Engineer: A phenylalanine sits in a loop at this site, its ring available to a binder. The target is a DUF3862 domain-containing protein from Gammaproteobacteria.

The target sequence is: MFKKVTLTLCIATLTVLAGCNKLTEDNYSKLKMGMERKEVERIFGSPKECQSAFKATNCSWQEGDATLQVQFVESKVLSYFGNKIK

The starting nanobody is: QVQLQESGGGLVQAGGSLRLSCAASGRTFSILAVGWFRQAPGKEREFVATVFPRIDLIVYADFVKGRFTLSRDNAKNMVYLQMNSLKPEDTAVYYCGAKERLDLRTLFTDAEYWGQGTQVTVSS

Here is the predicted structure of the unmutated complex.
Amino acid sequence: MFKKVTLTLCIATLTVLAGCNKLTEDNYSKLKMGMERKEVERIFGSPKECQSAFKATNCSWQEGDATLQVQFVESKVLSYFGNKIK
Amino acid sequence: QVQLQESGGGLVQAGGSLRLSCAASGRTFSILAVGWFRQAPGKEREFVATVFPRIDLIVYADFVKGRFTLSRDNAKNMVYLQMNSLKPEDTAVYYCGAKERLDLRTLFTDAEYWGQGTQVTVSS
Repeated sequence: MFKKVTLTLCIATLTVLAGCNKLTEDNYSKLKMGMERKEVERIFGSPKECQSAFKATNCSWQEGDATLQVQFVESKVLSYFGNKIK
Repeated sequence: QVQLQESGGGLVQAGGSLRLSCAASGRTFSILAVGWFRQAPGKEREFVATVFPRIDLIVYADFVKGRFTLSRDNAKNMVYLQMNSLKPEDTAVYYCGAKERLDLRTLFTDAEYWGQGTQVTVSS
């Protein structure tokens, strides 16, 4: 087990749970236009699904009723929208 | 409402250069995605290059391969396409297109506002 995992409070203890809820108001406030996709995924984890056309990609995340949509162009955030984020 | 006017087209020999200009009225370019599209006879209009608002990201079509450079002058409300190393296959009507709404599906295929186009002809 990872004794030094302190980043998220997703307990290293047997985080048998697939994940902590990351669609939080605090995390949402970190989003910025121009942010790199890998940084978005560091904050929110892997998206539920993505669709791409040419150099643009739209990805979504969902936790319960909360959803997040992020539009990327060349891996940079162009726009984002959260619904029912706590 | 945005009105767009292209200029700078013309006849040039292969290997030559042209600079296209797009002037806007009605709204400033700083809040719009503004780009260039082209249409050769008998072909569909195709994406050339676009600059996105606020993040200064510029995207080029793959066929550009460094030959064209898009730039924006917000003070003059102008967008420019510097076209170098022109080839006969670059012959087309070039359209300036602008959009305020950034719909993913049409981001590189359509625009909300169009100019009338400027002809570029590259002779061999």

Analyst: That is the target's Phe54, which meets binder Phe47 and Phe108. Nearby target strands carry Ala56, Gln71, Val73 and Leu78. Numbering is sequential along each chain, with no antibody scheme. All structures and binding changes here are a model's predictions, not observations.

Engineer: Each variant alters the binder and is compared with the incumbent, the best design so far. In CDR3, Leu104 touches target Ala56, Asn58 and Gln71. How does predicted affinity change with Leu104Gln?

Analyst: It rises, making this the incumbent. Gln104 stays against target Asn58 and hydrogen-bonds to the backbone of target Gln51. Its amide probably suits this polar stretch of strand.

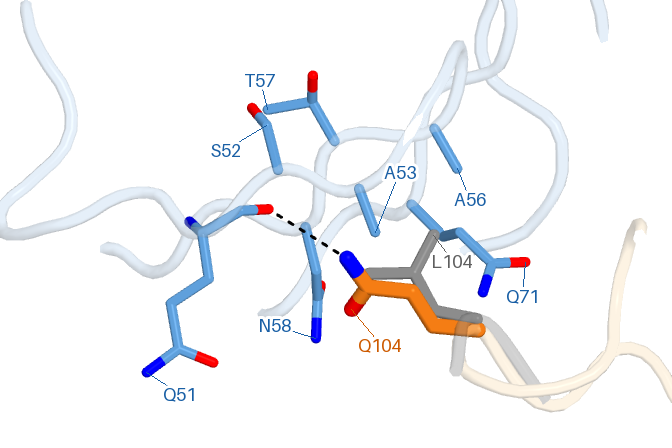
Leu104Gln near target Gln51 and Asn58, with the old side chain gray, the new one orange and target residues blue. Dashes in these pictures mark polar contacts in a single prediction; the text goes by what most predictions agree on, which may be fewer bonds.

Engineer: Phe52 rests on target Val73 and Leu78, Leu107 on Leu78, and Phe108 on Phe54 and Val73. Are Phe52Met, Leu107Phe and Phe108Trp together expected to enhance or reduce affinity?

Analyst: They are expected to reduce it greatly. No reliable binding arrangement emerges. All remain hydrophobic, so shape may be the problem, but no substitution can be singled out.

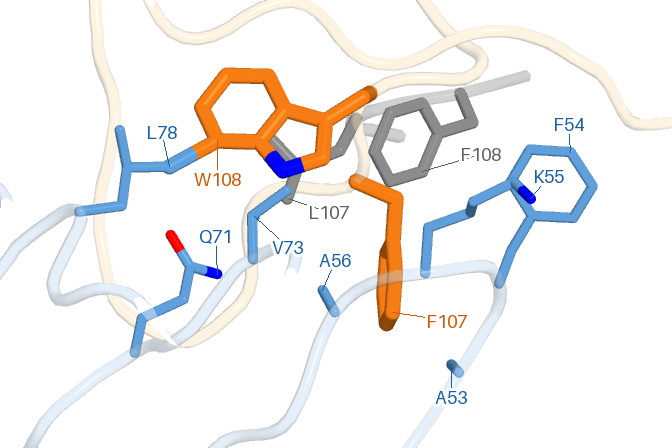
Phe108Trp and Leu107Phe near target Phe54, Val73 and Leu78.

Engineer: Do Phe52Leu, Ile58Val and Leu107Val strengthen predicted binding? Phe52 and Leu107 share target Leu78, while Ile58 has no lasting contact.

Analyst: No, predicted binding gets far weaker, and the binder cannot be placed with confidence. Smaller side chains may leave that hydrophobic patch poorly covered.

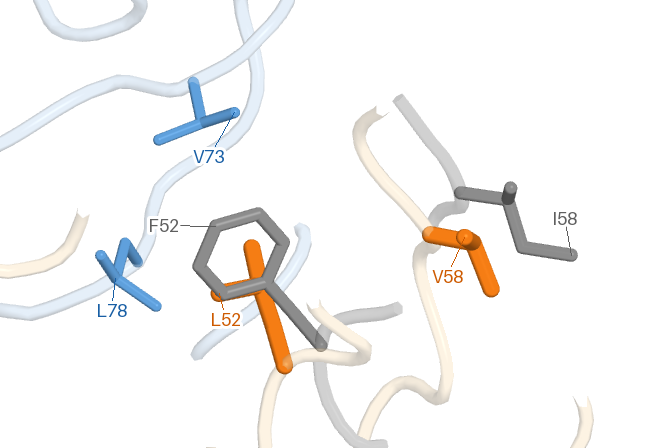
Phe52Leu and Ile58Val with target Val73 and Leu78.

Engineer: What about Leu32Asn, Leu57Phe, Gln104Pro and Leu107Ile? Leu32 has no steady partner, Leu57 touches target Val73, Gln104 bonds to target Gln51, and Leu107 meets target Leu78.

Analyst: Predicted affinity falls. Phe57 extends to target Glu74 and Lys76, but Ile107 only grazes the surface. Pro104 meets target Gln71 instead of bonding to Gln51, and Leu102 loses its backbone hydrogen bond to that Gln71. Proline may constrain CDR3 awkwardly.

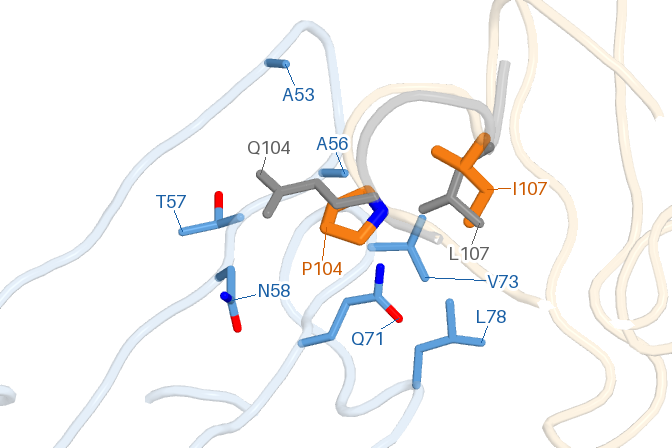
Gln104Pro and Leu107Ile near target Ala56, Gln71 and Leu78.

Engineer: Take Phe52Tyr, Leu57Ile, Ile58Asn and Phe108Ile. Apart from Ile58, the old residues share target Val73, and Phe108 also covers target Phe54. Enhancing or reducing?

Analyst: Expected to be strongly reducing. Tyr52 keeps the old contacts and Ile108 still reaches target Phe54, but binder Phe47 leaves that ring and Leu107 leaves target Leu78. Disturbed aromatic packing is one possible cause.

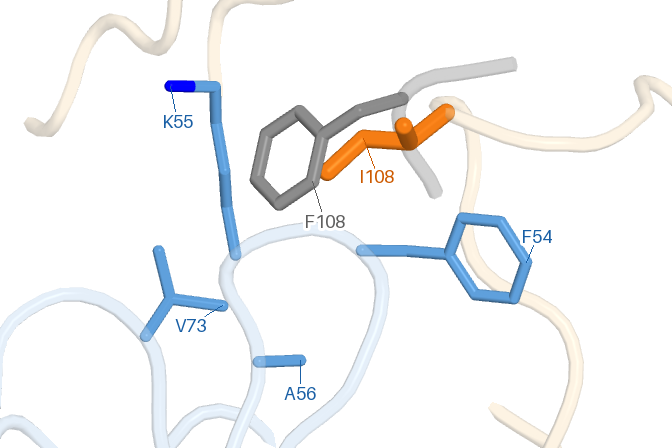
Phe108Ile beside target Phe54, Lys55 and Val73.

Engineer: Does Leu107Arg alone, replacing a contact with target Leu78, strengthen the modelled hold?

Analyst: No, it is predicted to be much weaker, with no dependable docking. Arginine probably brings a charge into hydrophobic surroundings that cannot compensate for it.

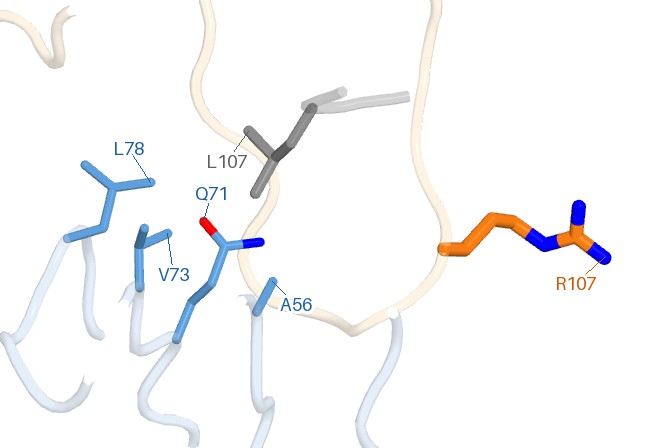
Leu107Arg laid onto the earlier pose, near target Val73 and Leu78.

Engineer: Describe the effect of Phe29Gly, Leu102Phe and Arg105Leu. Only Leu102 has steady contacts, with target Leu78 and, through its backbone, Gln71.

Analyst: Predicted affinity rises, and all three enter the incumbent. Phe102 spreads across target Ala56, Thr57, Gln71 and Leu78, while Leu105 brushes Ala53. Binder Leu32 picks up target Leu78 as Leu107 leaves it. A broad ring plausibly suits the strand face, though this variant does not isolate it.

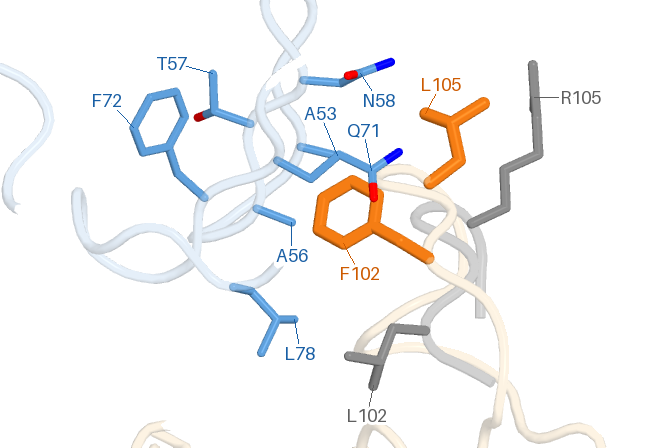
Leu102Phe and Arg105Leu near target Ala53, Ala56, Thr57 and Gln71.

Engineer: Is Phe52Ser, in the CDR2 residue bridging target Val73 and Leu78, expected to enhance or reduce affinity?

Analyst: To reduce it sharply. Serine hardly reaches either, and binder Phe47 loses target Phe54. A small polar group probably leaves a gap where the ring excluded water.

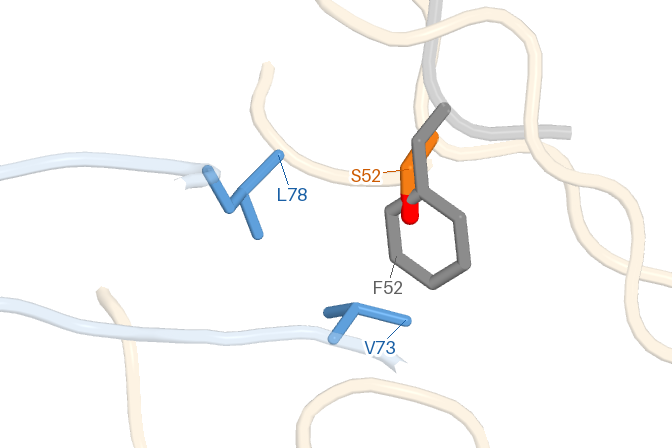
Phe52Ser beside target Val73 and Leu78.

Engineer: In CDR1, Leu32 now touches target Leu78. Does Leu32Phe strengthen predicted binding?

Analyst: No, predicted binding gets far weaker. The ring adds target Met33, and binder Asp62 gains a salt bridge with target Lys55. However, binder Phe52 loses target Val73, and Ile55 loses target Leu78. With these neighbors, the extra bulk seems to displace CDR2.

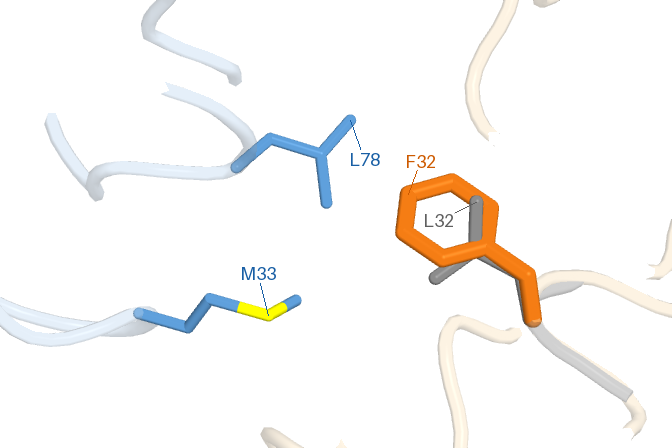
Leu32Phe near target Met33 and Leu78, with the old binder laid onto the new pose.

Engineer: Consider Leu57Val, Phe102Asp, Leu105Met and Phe108Tyr. The old residues respectively meet target Val73, the strand face around Thr57, the edge of Ala53, and Phe54 through Ala56.

Analyst: Predicted affinity falls steeply. The binder shifts, Asp102 has no steady partner, and Gln104 loses its bond to target Gln51. Tyr108 keeps target Phe54. Trading the ring at 102 for a small charged group is a plausible contributor.

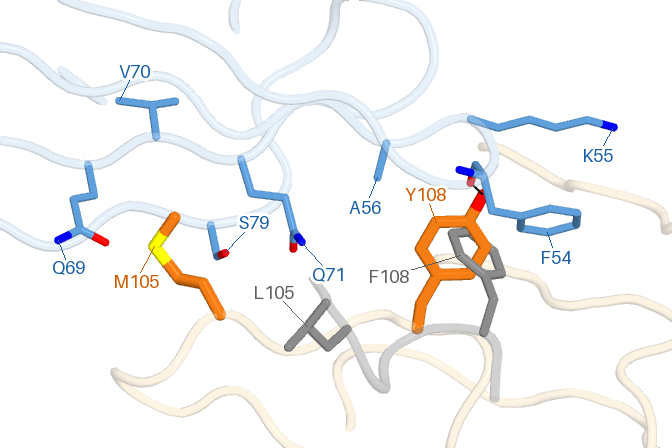
Phe108Tyr and Leu105Met near target Phe54, Lys55 and Gln71, with the old binder laid onto the new pose.

Engineer: Are Phe52Ser, Arg54Pro and Phe108Ser enhancing or reducing? The rings cover target Val73, Leu78 and Phe54, while Arg54 skims target Met33.

Analyst: They are expected to be heavily reducing, and no credible complex forms. Phe52Ser alone already carries a large predicted loss, so this says little about the other two.

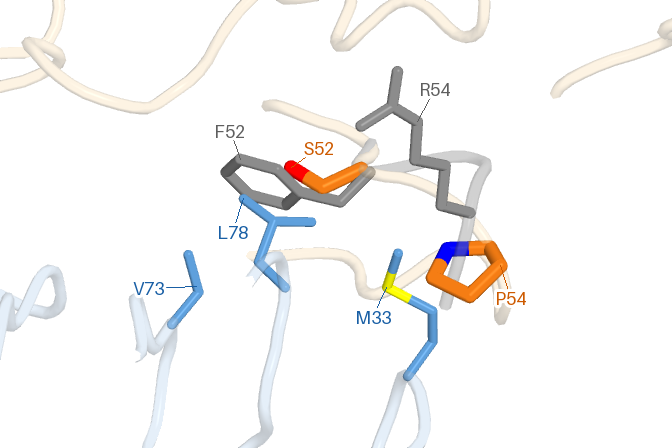
Arg54Pro and Phe52Ser laid onto the earlier pose, near target Met33, Val73 and Leu78.

Engineer: Do Leu32Phe, Val34Ile, Glu100Leu and Gln104Val strengthen the predicted hold? Leu32 touches target Leu78, and Gln104 bonds to target Gln51 and touches Ser52 and Ala56. The others lack steady contacts.

Analyst: Yes, predicted binding strengthens, and all four join the incumbent. Val104 lies against target Gln51, Ser52, Ala56 and Thr57, so close packing can apparently stand in for the hydrogen bond. Binder Arg54 bonds to the backbone of target Leu78, and Ile55 gains target Lys76. Phe32, costly alone, now touches just Leu78. Ile34 and Leu100 make no steady target contact but might help accommodate it. The credit belongs to the set.

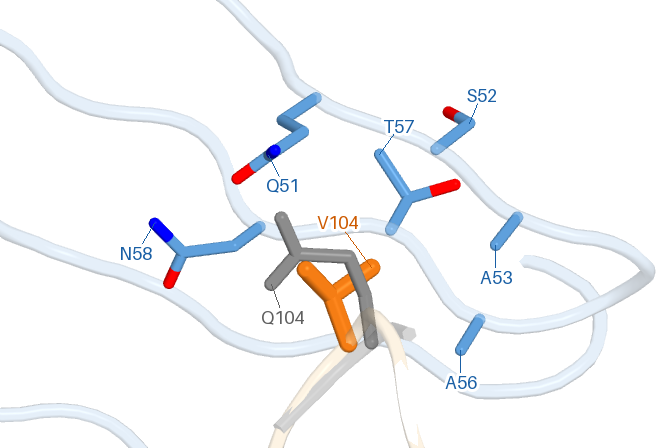
Gln104Val near target Gln51, Ser52, Ala56 and Thr57.

Engineer: Phe102 now covers target Ala56, Thr57 and Gln71. How does predicted affinity respond to Phe102Thr?

Analyst: It falls. Thr102 offers only a backbone hydrogen bond to target Gln71, and Val104 moves from target Gln51, Ser52 and Thr57 toward Gln71 and Val73. The ring likely both covers the strands and positions its neighbor.

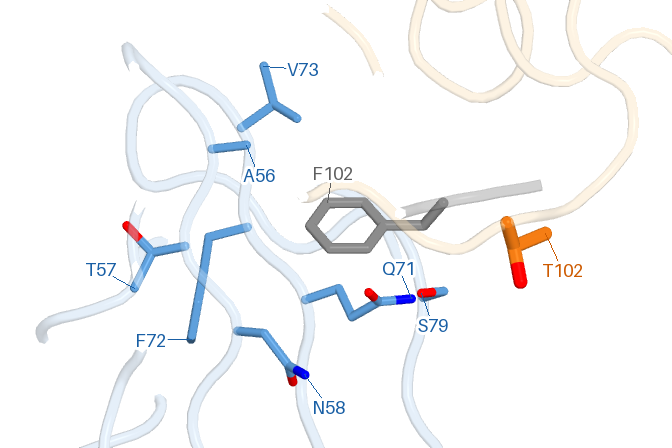
Phe102Thr near target Ala56, Thr57 and Gln71.

Engineer: Ile55 touches target Met33, Gly34, Lys76 and Leu78, Val104 lies by target Ser52, and Leu105 skims target Gln51 and Ala53. Are Ile55Val, Val104Pro and Leu105Gly enhancing or reducing?

Analyst: Expected to be greatly reducing. Val55 loses target Lys76, Pro104 merely brushes target Gln71, and Arg54 loses its hydrogen bond. Proline again accompanies a displaced position 104, though never as a lone substitution.

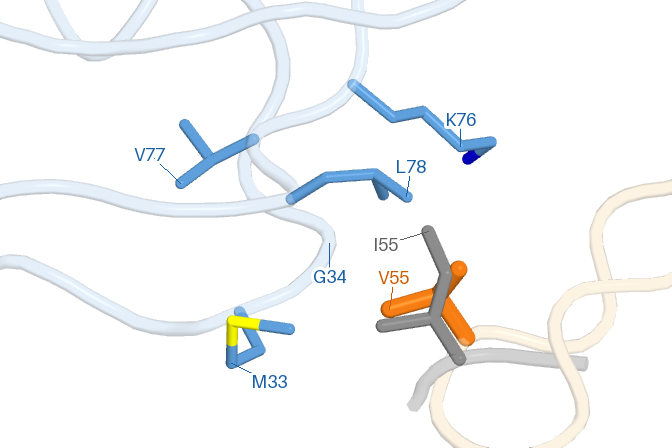
Ile55Val near target Met33, Gly34, Lys76 and Leu78.

Engineer: Do Ile55Met, Leu57Val, Val59Phe and Phe108Arg strengthen modelled binding? In order, the old residues meet the target around Met33, Val73, Glu74 and Phe54.

Analyst: No, modelled binding gets far weaker, and the placement is unreliable. Arginine near target Lys55 could be repelled, but the reshaped CDR2 may matter as much.

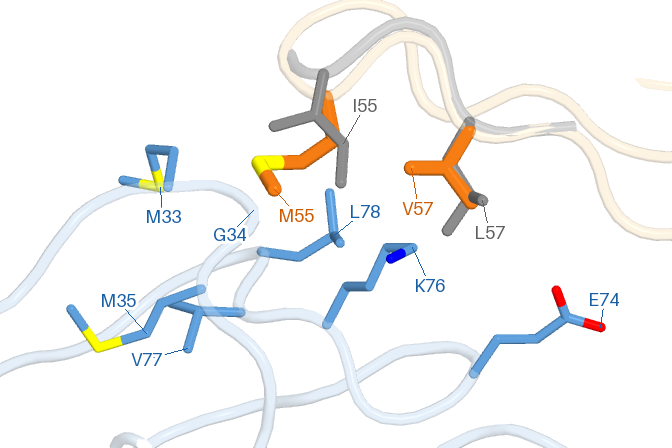
Ile55Met and Leu57Val laid onto the earlier pose, near target Met33, Glu74 and Leu78.

Engineer: Describe the effect of Leu57Arg, Phe102Asn and Phe108Trp. The old residues rest on the target at Val73, around Thr57, and around Phe54, respectively.

Analyst: Predicted affinity falls a long way. Arg57 forms a salt bridge with target Glu74 but sits near the like charge of Lys76. Trp108 bonds to the backbone of target Ala53. Asn102 gives up the ring's coverage, and Arg54 loses its hydrogen bond. The new polar contacts apparently cannot repay those losses.

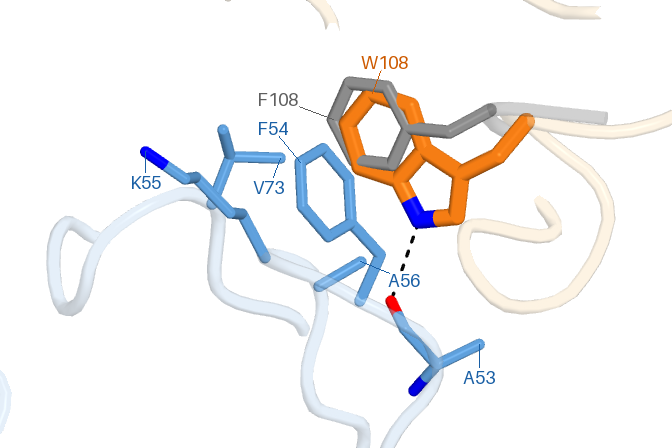
Phe108Trp near target Ala53, Phe54, Lys55 and Ala56.

Engineer: Is Leu105Ala, where leucine lightly touches target Gln51 and Ala53, expected to enhance or reduce affinity?

Analyst: Expected to do neither, so the incumbent keeps leucine. Alanine makes no steady contact, suggesting that the light touch contributes little.

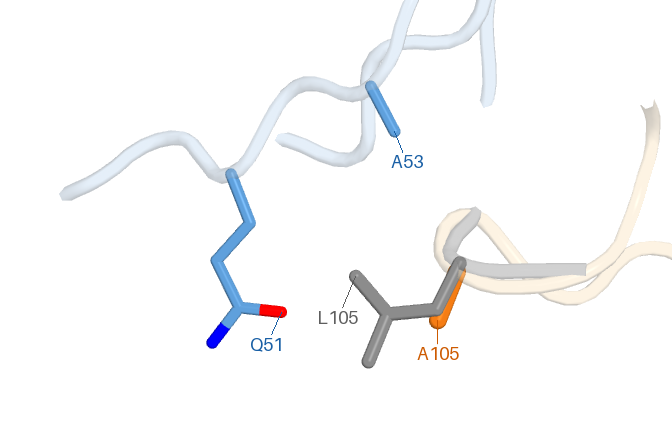
Leu105Ala near target Gln51 and Ala53.

Engineer: Does Phe52Val strengthen predicted binding? The ring still spans target Val73 and Leu78.

Analyst: No, predicted binding gets much weaker. Valine keeps target Leu78 but misses Val73, and binder Arg54, Ile55 and Phe102 each lose contacts. Being hydrophobic seems insufficient here without the ring's reach.

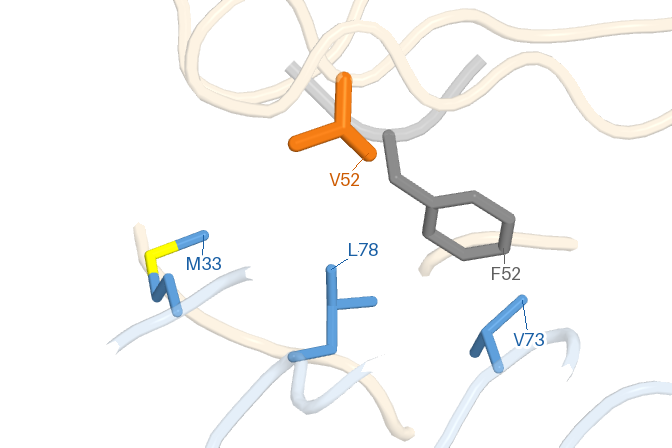
Phe52Val near target Met33, Val73 and Leu78.

Engineer: Which design is best overall?

Analyst: The one carrying Phe29Gly, Leu32Phe, Val34Ile, Glu100Leu, Leu102Phe, Leu104Val and Arg105Leu. It is predicted to bind far better than the start, with a confidently modelled interface.

Its sequence is: QVQLQESGGGLVQAGGSLRLSCAASGRTGSIFAIGWFRQAPGKEREFVATVFPRIDLIVYADFVKGRFTLSRDNAKNMVYLQMNSLKPEDTAVYYCGAKLRFDVLTLFTDAEYWGQGTQVTVSS

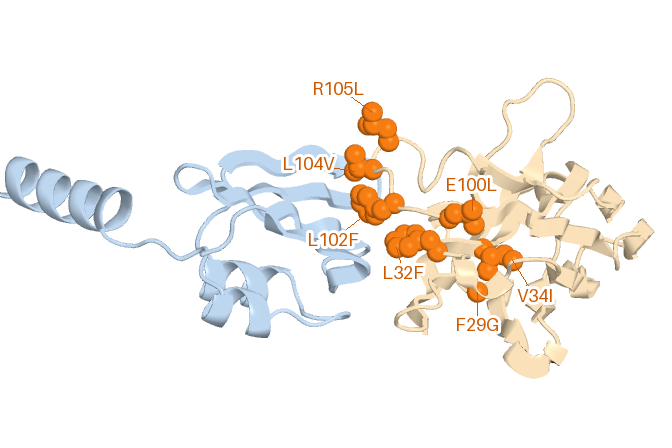
The whole final complex, target pale blue and binder pale orange, with side chains that differ from the start as orange spheres.

Engineer: What does this target want from a binder?

Analyst: The predictions favor well-fitted hydrophobic coverage. Binder Phe52 should span target Val73 and Leu78, and Phe102 should cover target Ala56, Thr57 and Gln71. Single substitutions support both rings. Binder Phe47 and Phe108 meet target Phe54, and every variant replacing Phe108 fares much worse, though always alongside other substitutions.

Around those rings, the best design has aliphatic residues at binder positions 55, 57, 59 and 107, with Arg54 bonding to the backbone of target Leu78. Position 104 can use glutamine or valine against target Gln51, while 105 tolerates alanine. Phe32 is favored only with its accompanying substitutions.

The predictions argue against shrinking the rings at 52 or 102, arginine at 107 and, less certainly, proline at 104. They also disfavor gaining a peripheral salt bridge at the expense of the central packing.